Interviewer: The target is a DUF4160 domain-containing protein from Bacteroidota, with this sequence: MPKLLIYRAVWIFTIFGTDIFENRMHIHVGRKGTEKLCKIWLEPTVEIAKPGELSTSEQREVLQITELYKERLIQQWQQFLTGQKIEIIKVN

The starting design is an 87-residue minibinder: SAAIRRFFERQFLFARNPRVDPRSARIRAGFVREAYRVYRRARSSREHFRIVERRVLPRYLRRARSREDRKFFRNTLAELRRFYAAQ

The two are predicted to dock like this:
């Protein structure tokens, strides 16, 4: 599960690459140790797929970061699918 | 079309996921390629979707090597429907 973005050193954005029939770009977000991560669609629009363990205010906050970095996250997805190295984005 | 071309480029990337068995990846890419060829000839988004659903999908469901292949084809069609609904 490659890390894509770390926000405020506590929020980790990752790709779950275990589904081999997946064909819609998305990310999973949570703090270290979270069991049920928040799932967020990247396309066609940024929106919550599953809230996981995140509160409504936490979901709103991570959605804002996801929207701001949407195109870079999509590029990282393309790198993942083509076997390229992914550089982690660090956001304060 | 720049948006629909980007849509199919995405589907090609997913079809060729390096974690997919190479024979399955070839069949998945074939489905996406044929669906794109229908787009280029179809007169409307409705016609495009119907031809893929009624003519292309059944052929590829028969060629599927796994339940995951069949799910991929159905997911591609669902994503196409969602793409057109958002236009």
């Amino acid at each position: 599960m490659p890390k894509l973005l770390i926000y405020r050193a506590v929020w980790i954005f990752t790709i779950f690459g275990t589904d081999i029939f997946e064909n819609r770009m998305h990310i999973h977000v949570g703090r270290k140790g979270t069991e049920k991560l928040c799932k967020i669609w990247l396309e066609p629009t940024v929106e919550i797929a599953k809230p996981g363990e995140l509160s409504t205010s936490e979901q709103r906050e991570v959605l804002q970061i996801t929207e701001l970095y949407k195109e870079r996250l999509i590029q990282q997805w393309q790198q993942f699918l083509t076997g390229q190295k992914i550089e982690i984005i660090k956001v304060n | 079309s720049a948006a629909i071309r980007r849509f199919f480029e995405r589907q090609f990337l997913f079809a060729r996921n390096p974690r997919v068995d190479p024979r399955s990846a070839r069949i998945r890419a074939g489905f996406v390629r044929e669906a794109y060829r229908v787009y280029r000839r179809a007169r409307s988004s409705r016609e495009h979707f119907r031809i893929v659903e009624r003519r292309v999908l059944p052929r590829y469901l028969r060629r599927a090597r796994s339940r995951e292949d069949r799910k991929f084809f159905r997911n591609t069609l669902a994503e196409l429907r969602r793409f057109y609904a958002a236009q």

Where does it sit?

Designer: On a site combining the target's Ile20 to Met25 stretch, its loop residue Glu43, and a helix bearing Trp77, Gln78 and Leu81. The binder meets it mainly with helices 1 and 4. All structures and outcomes here are computed predictions about the interface, not measurements.

Interviewer: In the binder, how do arginine 6 to isoleucine, lysine 71 to glutamate and arginine 82 to proline look for binding?

Designer: Promising: predicted binding improves greatly. On helix 4, Arg82 puts a positive charge beside the target's Arg24, whereas neutral Pro82 rests against that arginine and the target's Pro44. Glu71 gives up the lysine's contact with target Phe21, and Ile6, on helix 1, grazes target Glu43. This comparison cannot divide the credit. All three carry forward in the best design so far.

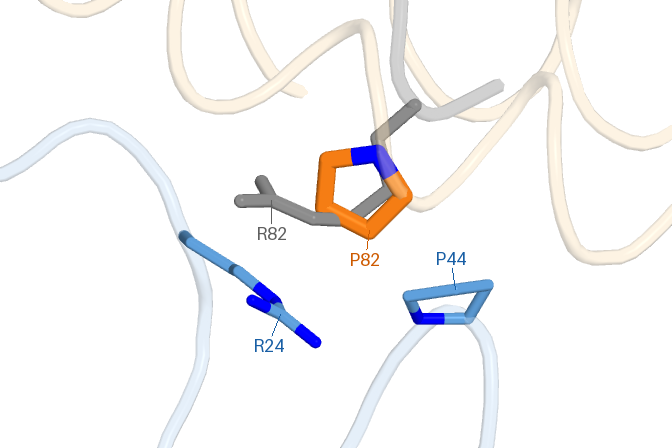
Arginine 82 to proline beside target Arg24 and Pro44, with the old side chain gray, the new one orange and target residues blue. Only one of the repeated predictions is pictured each time, with dashes for its possible hydrogen bonds; the text follows the consensus of the predictions, so the two can differ.

Interviewer: Explain how reverting proline 82 to arginine changes binding.

Designer: It sharply erodes predicted binding. The like charge returns beside target Arg24, and the binder's Phe83 and Ala86 lose their packing on the target's Glu43–Pro44 loop. Proline therefore matters and stays, probably because it avoids repulsion and lets this end of the helix settle.

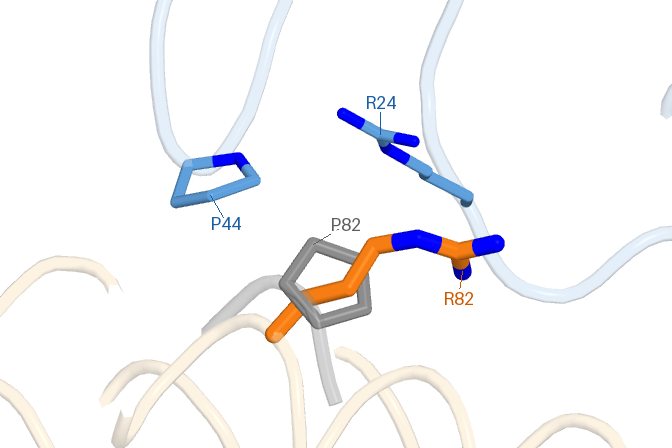
Proline 82 to arginine, with target Arg24 and Pro44.

Interviewer: Do arginine 19 to phenylalanine, isoleucine 27 to leucine and phenylalanine 83 to tyrosine reduce the binder's hold?

Designer: Yes, the modelled hold is much reduced. The binder's loop residue Arg19 lies against target Ile20, while Phe19 only brushes target Phe80. Position 27, on helix 2, has no lasting contact either way, and Tyr83 adds a hydrogen bond to target Glu43. No single mutation can be blamed from this design alone.

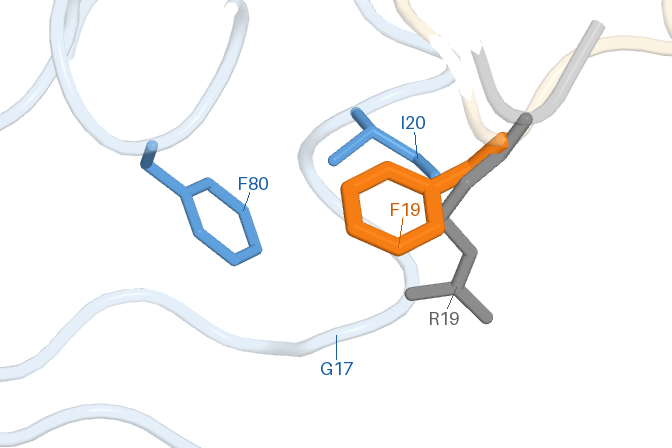
Arginine 19 to phenylalanine, with target Gly17, Ile20 and Phe80.

Interviewer: Is phenylalanine 83 to tyrosine bad news by itself?

Designer: Yes, very bad news for predicted binding. Both rings pack against the target's Glu43 and Pro44, and tyrosine also hydrogen-bonds to the glutamate. Stripping water from those polar groups may cost more than the bond repays.

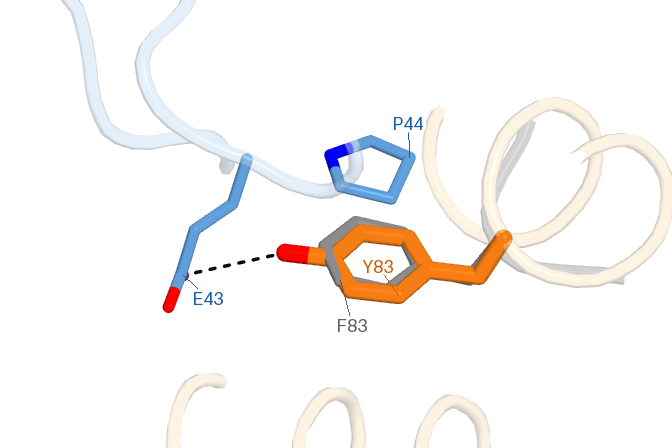
Phenylalanine 83 to tyrosine, with target Glu43 and Pro44.

Interviewer: How does glutamate 68 to glutamine look?

Designer: Poor; computed binding deteriorates steeply, and the binder cannot be placed reliably. Its Glu68, on helix 4, has no persistent target contact in the best design so far, so the contacts don't explain this.

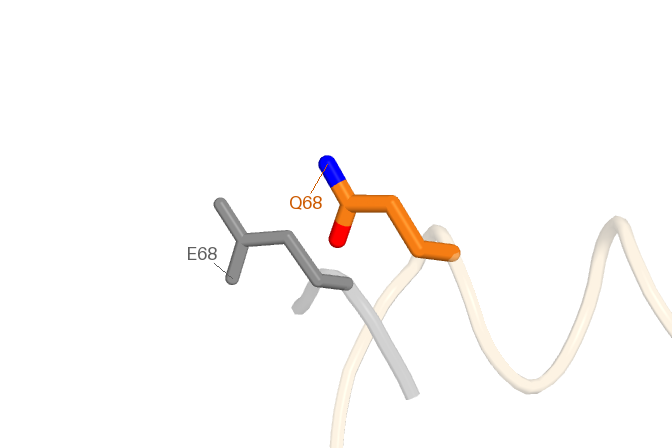
Glutamate 68 to glutamine, with no target residue near enough to draw.

Interviewer: Briefly, what does leucine 13 to tyrosine do?

Designer: It erodes predicted binding badly. On helix 1, Leu13 skims the target's Gln78, Leu81 and Thr82. Tyrosine skims only the first two, and the binder's Arg10 stops packing against target Glu43. The larger ring may nudge the helix without gaining useful contact.

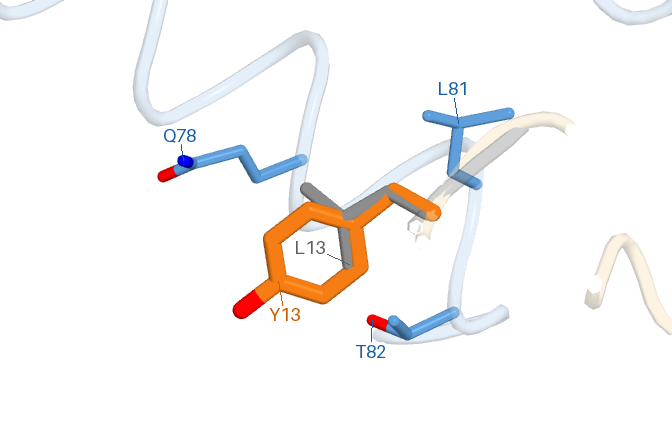
Leucine 13 to tyrosine, with target Gln78, Leu81 and Thr82.

Interviewer: Do arginine 10 to lysine, asparagine 17 to aspartate and phenylalanine 72 to leucine loosen the hold?

Designer: Yes, the expected hold is far weaker. Beforehand, Arg10 lies against target Met25 and forms a salt bridge with target Glu43, Asn17 touches target Ile20 and Leu81, and Phe72 meets target Asn23. Afterward no dependable arrangement emerges, so which change matters is unclear.

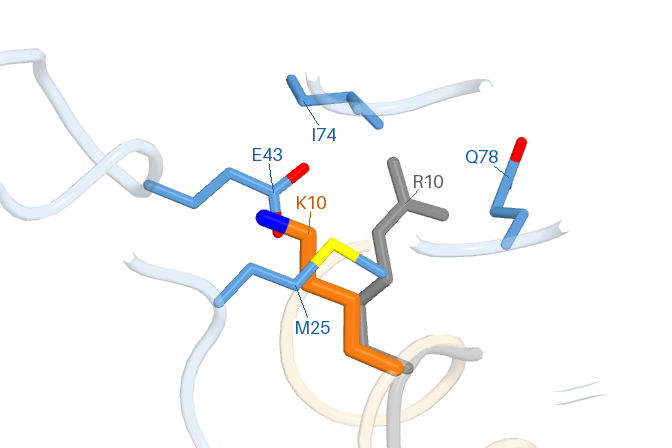
Arginine 10 to lysine, overlaid on the earlier pose, with target Met25, Glu43, Ile74 and Gln78.

Interviewer: Is phenylalanine 14 to glutamate bad news?

Designer: Yes, predicted binding is far worse. From helix 1, Phe14 nestles among the target's Glu22 through Met25, Trp77 and Leu81. With glutamate the binder's placement becomes uncertain, plausibly because a charge is costly to bury in this partly hydrophobic pocket.

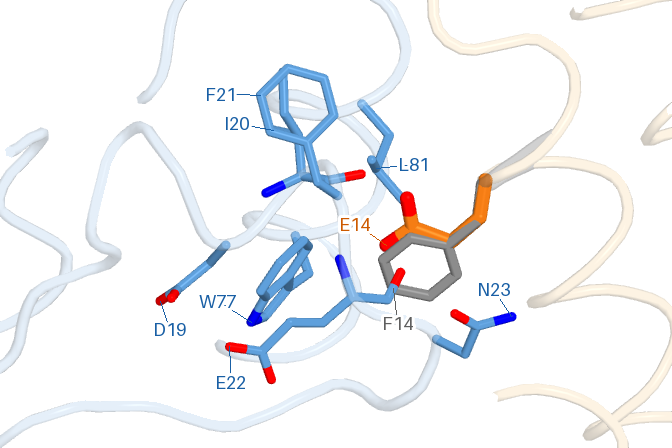
Phenylalanine 14 to glutamate, overlaid on the earlier pose, with target residues including Glu22, Asn23, Trp77 and Leu81.

Interviewer: How do glutamine 11 to leucine, phenylalanine 14 to asparagine and phenylalanine 83 to isoleucine look?

Designer: Poor; modelled binding deteriorates greatly, with no trustworthy placement. Leucine's side chain cannot make Gln11's hydrogen bonds to target Asn23, and two aromatic rings leave the interface at once. Any of these losses could contribute.

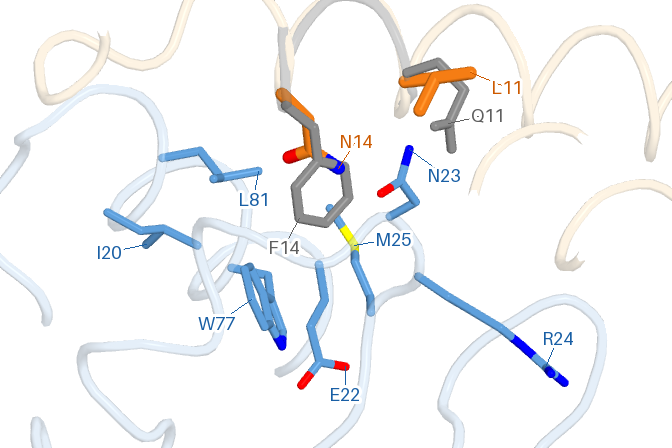
Phenylalanine 14 to asparagine and glutamine 11 to leucine, overlaid on the earlier pose, with target residues including Asn23, Met25 and Trp77.

Interviewer: Explain the effect of glutamate 79 to tyrosine, phenylalanine 83 to methionine and alanine 86 to glycine.

Designer: They strongly erode predicted binding. Along helix 4, Tyr79 gains a hydrogen bond to target Glu22 but forfeits the salt bridge with target Arg24. Met83 keeps target Pro44 but loses target Glu43, and Gly86 no longer reaches that proline. Thinner packing on this loop may be part of the cost.

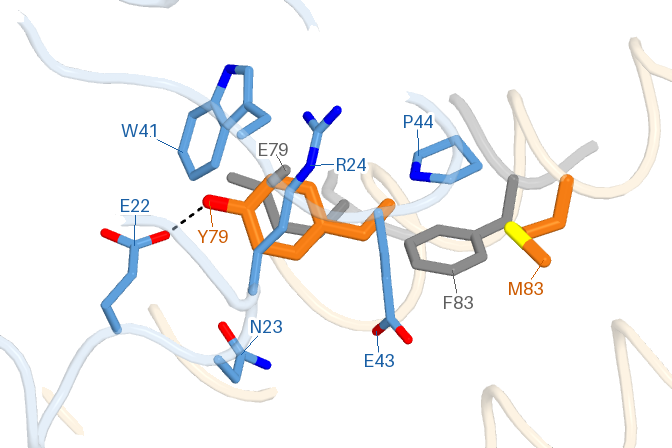
Glutamate 79 to tyrosine and phenylalanine 83 to methionine, with target residues including Glu22, Arg24, Glu43 and Pro44.

Interviewer: Do isoleucine 6 to lysine, proline 82 to lysine and phenylalanine 83 to tyrosine reduce the hold?

Designer: Yes, the computed hold drops a long way, and the new contacts are uncertain. Ile6 has only a glancing touch on target Glu43 to lose. Lys82 would restore positive charge near target Arg24, though, and Tyr83 is already unfavorable alone.

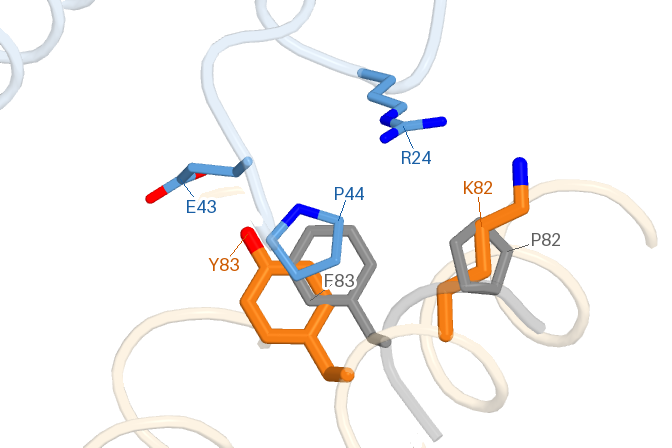
Phenylalanine 83 to tyrosine and proline 82 to lysine, with target Arg24, Glu43 and Pro44.

Interviewer: Is glutamate 79 to asparagine bad news?

Designer: No, it's good news: predicted binding improves. Asn79 still leans on target Arg24 but trades the salt bridge for hydrogen bonds to the backbone of target Glu22 and Asn23. Its amide can donate hydrogen bonds as well as accept them, which probably suits that backbone better than a carboxylate does. Elsewhere, binder Arg19 gains packing and a backbone hydrogen bond with target Phe80. This becomes the best design so far.

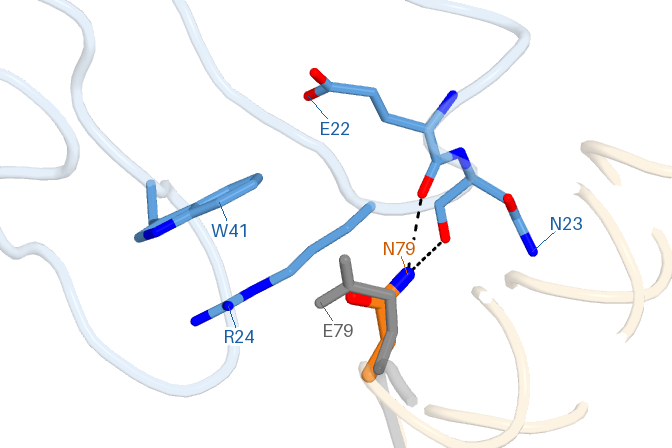
Glutamate 79 to asparagine, with target Glu22, Asn23, Arg24 and Trp41.

Interviewer: From there, how do leucine 13 to phenylalanine, glutamate 68 to lysine and phenylalanine 72 to histidine look?

Designer: Poor; expected binding falls sharply. Yet Phe13 adds contact with target Met25, Lys68 touches target Phe21 as Glu68 now does, and His72 adds a hydrogen bond to target Asn23. Binder Arg19 does leave target Ile20, but the contacts don't readily explain so large a drop.

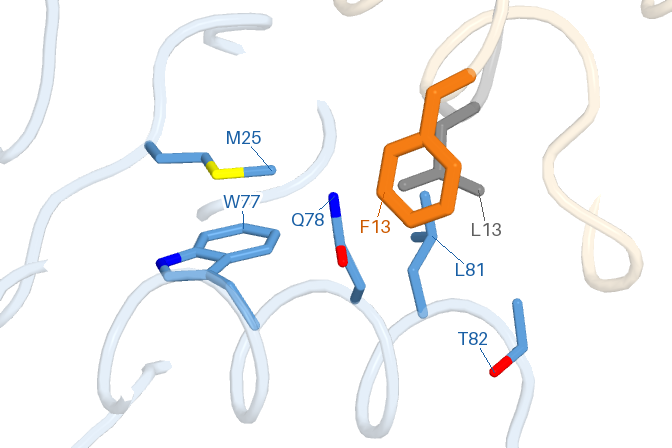
Leucine 13 to phenylalanine, with target residues including Met25, Gln78 and Leu81.

Interviewer: What do phenylalanine 14 to tyrosine, asparagine 17 to serine and phenylalanine 83 to aspartate do to binding?

Designer: They erode it severely in the prediction, leaving no convincing bound arrangement. Tyr14 would bring a hydroxyl into the pocket, Ser17 shortens a loop side chain touching target Leu81, and Asp83 would put negative charge beside target Glu43. Each is a plausible contributor.

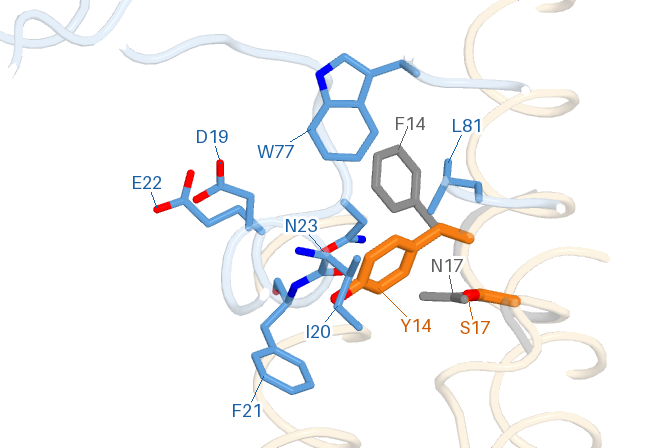
Phenylalanine 14 to tyrosine and asparagine 17 to serine, overlaid on the earlier pose, with target residues including Ile20, Trp77 and Leu81.

Interviewer: Do asparagine 17 to leucine, glutamate 68 to aspartate and phenylalanine 72 to serine weaken the hold?

Designer: Yes, the predicted hold is reduced. Leu17 keeps target Leu81 and adds target Ile20, which binder Arg19 releases, while Asp68 stays against target Phe21. Ser72 exchanges the ring's packing on target Asn23 for an extra hydrogen bond, possibly an unequal trade, though the mutations aren't separated.

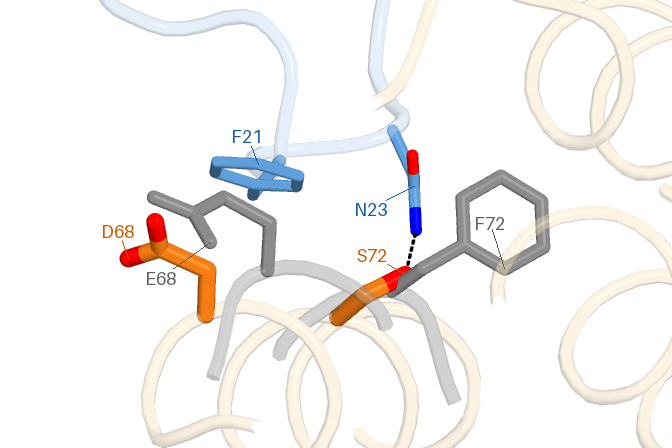
Phenylalanine 72 to serine and glutamate 68 to aspartate, with target Phe21 and Asn23.

Interviewer: Are isoleucine 6 to asparagine, arginine 10 to methionine and phenylalanine 72 to aspartate bad news?

Designer: Yes, very bad news for modelled binding. Asn6 loses the light touch on target Glu43. Met10 lies against target Met25 and Gln78 but cannot form the salt bridge, and Asp72 hydrogen-bonds to target Asn23 without packing against it. The binder's loop also lets go of target Phe80 and Leu81, so the cost may be spread widely.

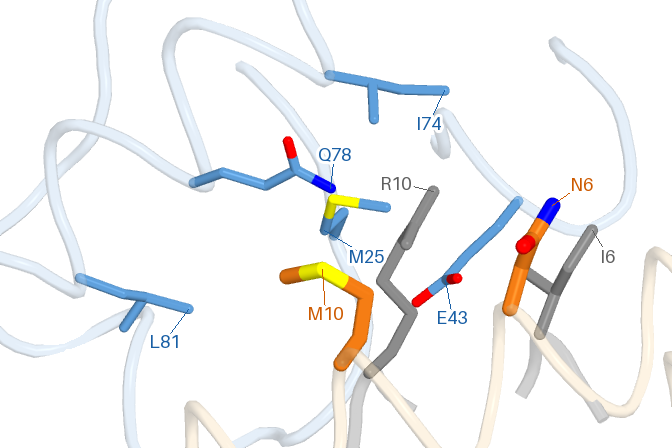
Arginine 10 to methionine and isoleucine 6 to asparagine, with target residues including Met25, Glu43 and Gln78.

Interviewer: How does phenylalanine 14 to tyrosine look alone?

Designer: Poor; predicted binding deteriorates greatly. Tyr14 gains hydrogen bonds to the target's Glu43 and Met25 backbone but loses packing on its Ile20 and Met25. Binder Arg10 and Asn17 lose packing too. Accommodating the hydroxyl seems to disturb a fit that suits the plain ring.

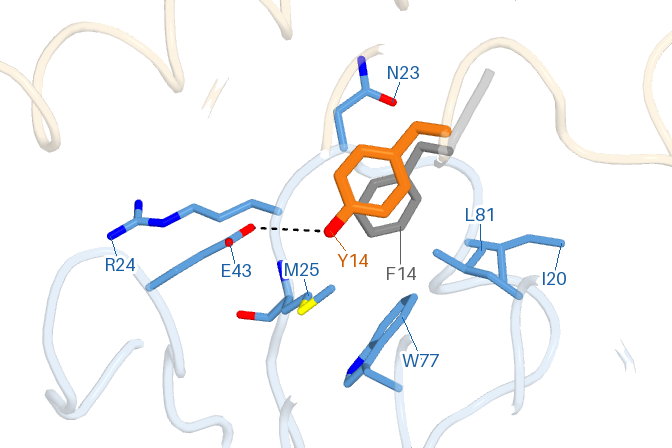
Phenylalanine 14 to tyrosine, with target residues including Ile20, Met25, Glu43 and Trp77.

Interviewer: Explain how leucine 13 to valine, phenylalanine 14 to valine and phenylalanine 83 to leucine change binding.

Designer: They erode computed binding heavily, and the binder's position is unresolved. The original residues cover target Gln78 and Leu81, the pocket, and the target's Glu43–Pro44 loop. Every replacement is hydrophobic but smaller, suggesting that size and shape matter as well as greasiness.

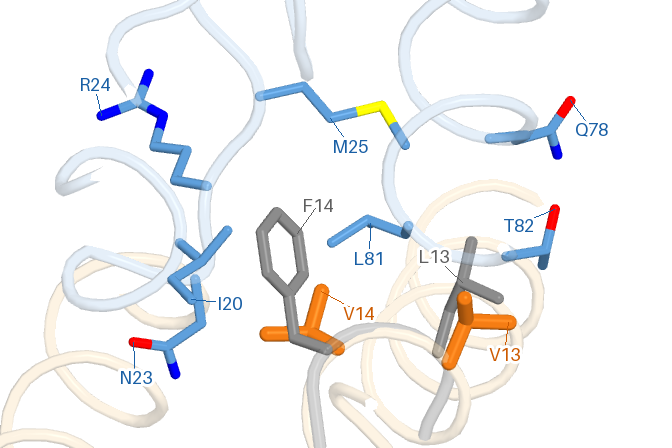
Phenylalanine 14 to valine and leucine 13 to valine, overlaid on the earlier pose, with target residues including Met25, Gln78 and Leu81.

Interviewer: Which design is best overall?

Designer: The one combining arginine 6 to isoleucine, lysine 71 to glutamate, arginine 82 to proline and glutamate 79 to asparagine. It is predicted to bind far better than the start, with a confidently modelled interface. Its sequence is: SAAIRIFFERQFLFARNPRVDPRSARIRAGFVREAYRVYRRARSSREHFRIVERRVLPRYLRRARSREDREFFRNTLANLRPFYAAQ

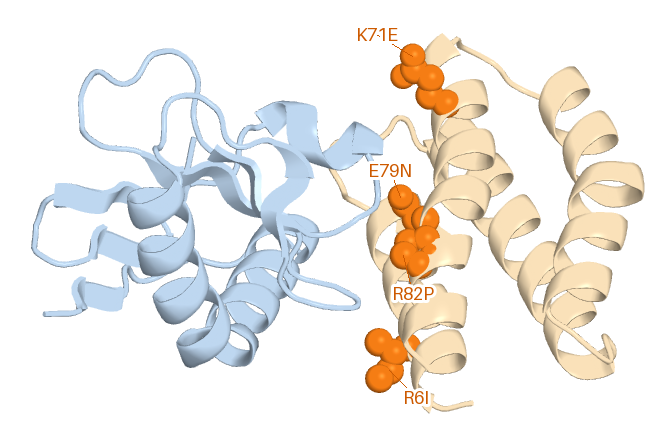
The whole final complex, with the target pale blue, the binder pale orange and side chains that differ from the start as orange spheres.

Interviewer: What does this target want from a binder?

Designer: The predictions favor two phenylalanines: one at binder position 14, in the pocket lined by target Ile20, Met25, Trp77 and Leu81, and one at 83, against target Glu43 and Pro44. Near target Arg24, they favor neutral proline at 82 and asparagine at 79, whose amide bonds to the target's backbone.

The favored design also keeps Arg10 paired with target Glu43, Leu13 against the target's helix, Glu68 by target Phe21, and Gln11, Phe72, Asn75 and Thr76 around target Asn23, though most of those roles are not isolated. The predictions argue against positive charge at 82, a charged side chain at 14, glutamine at 68, tyrosine at 13, and shrinking the hydrophobic contacts together. They also disfavor tyrosine at 14 or 83, even though it adds hydrogen bonds at both.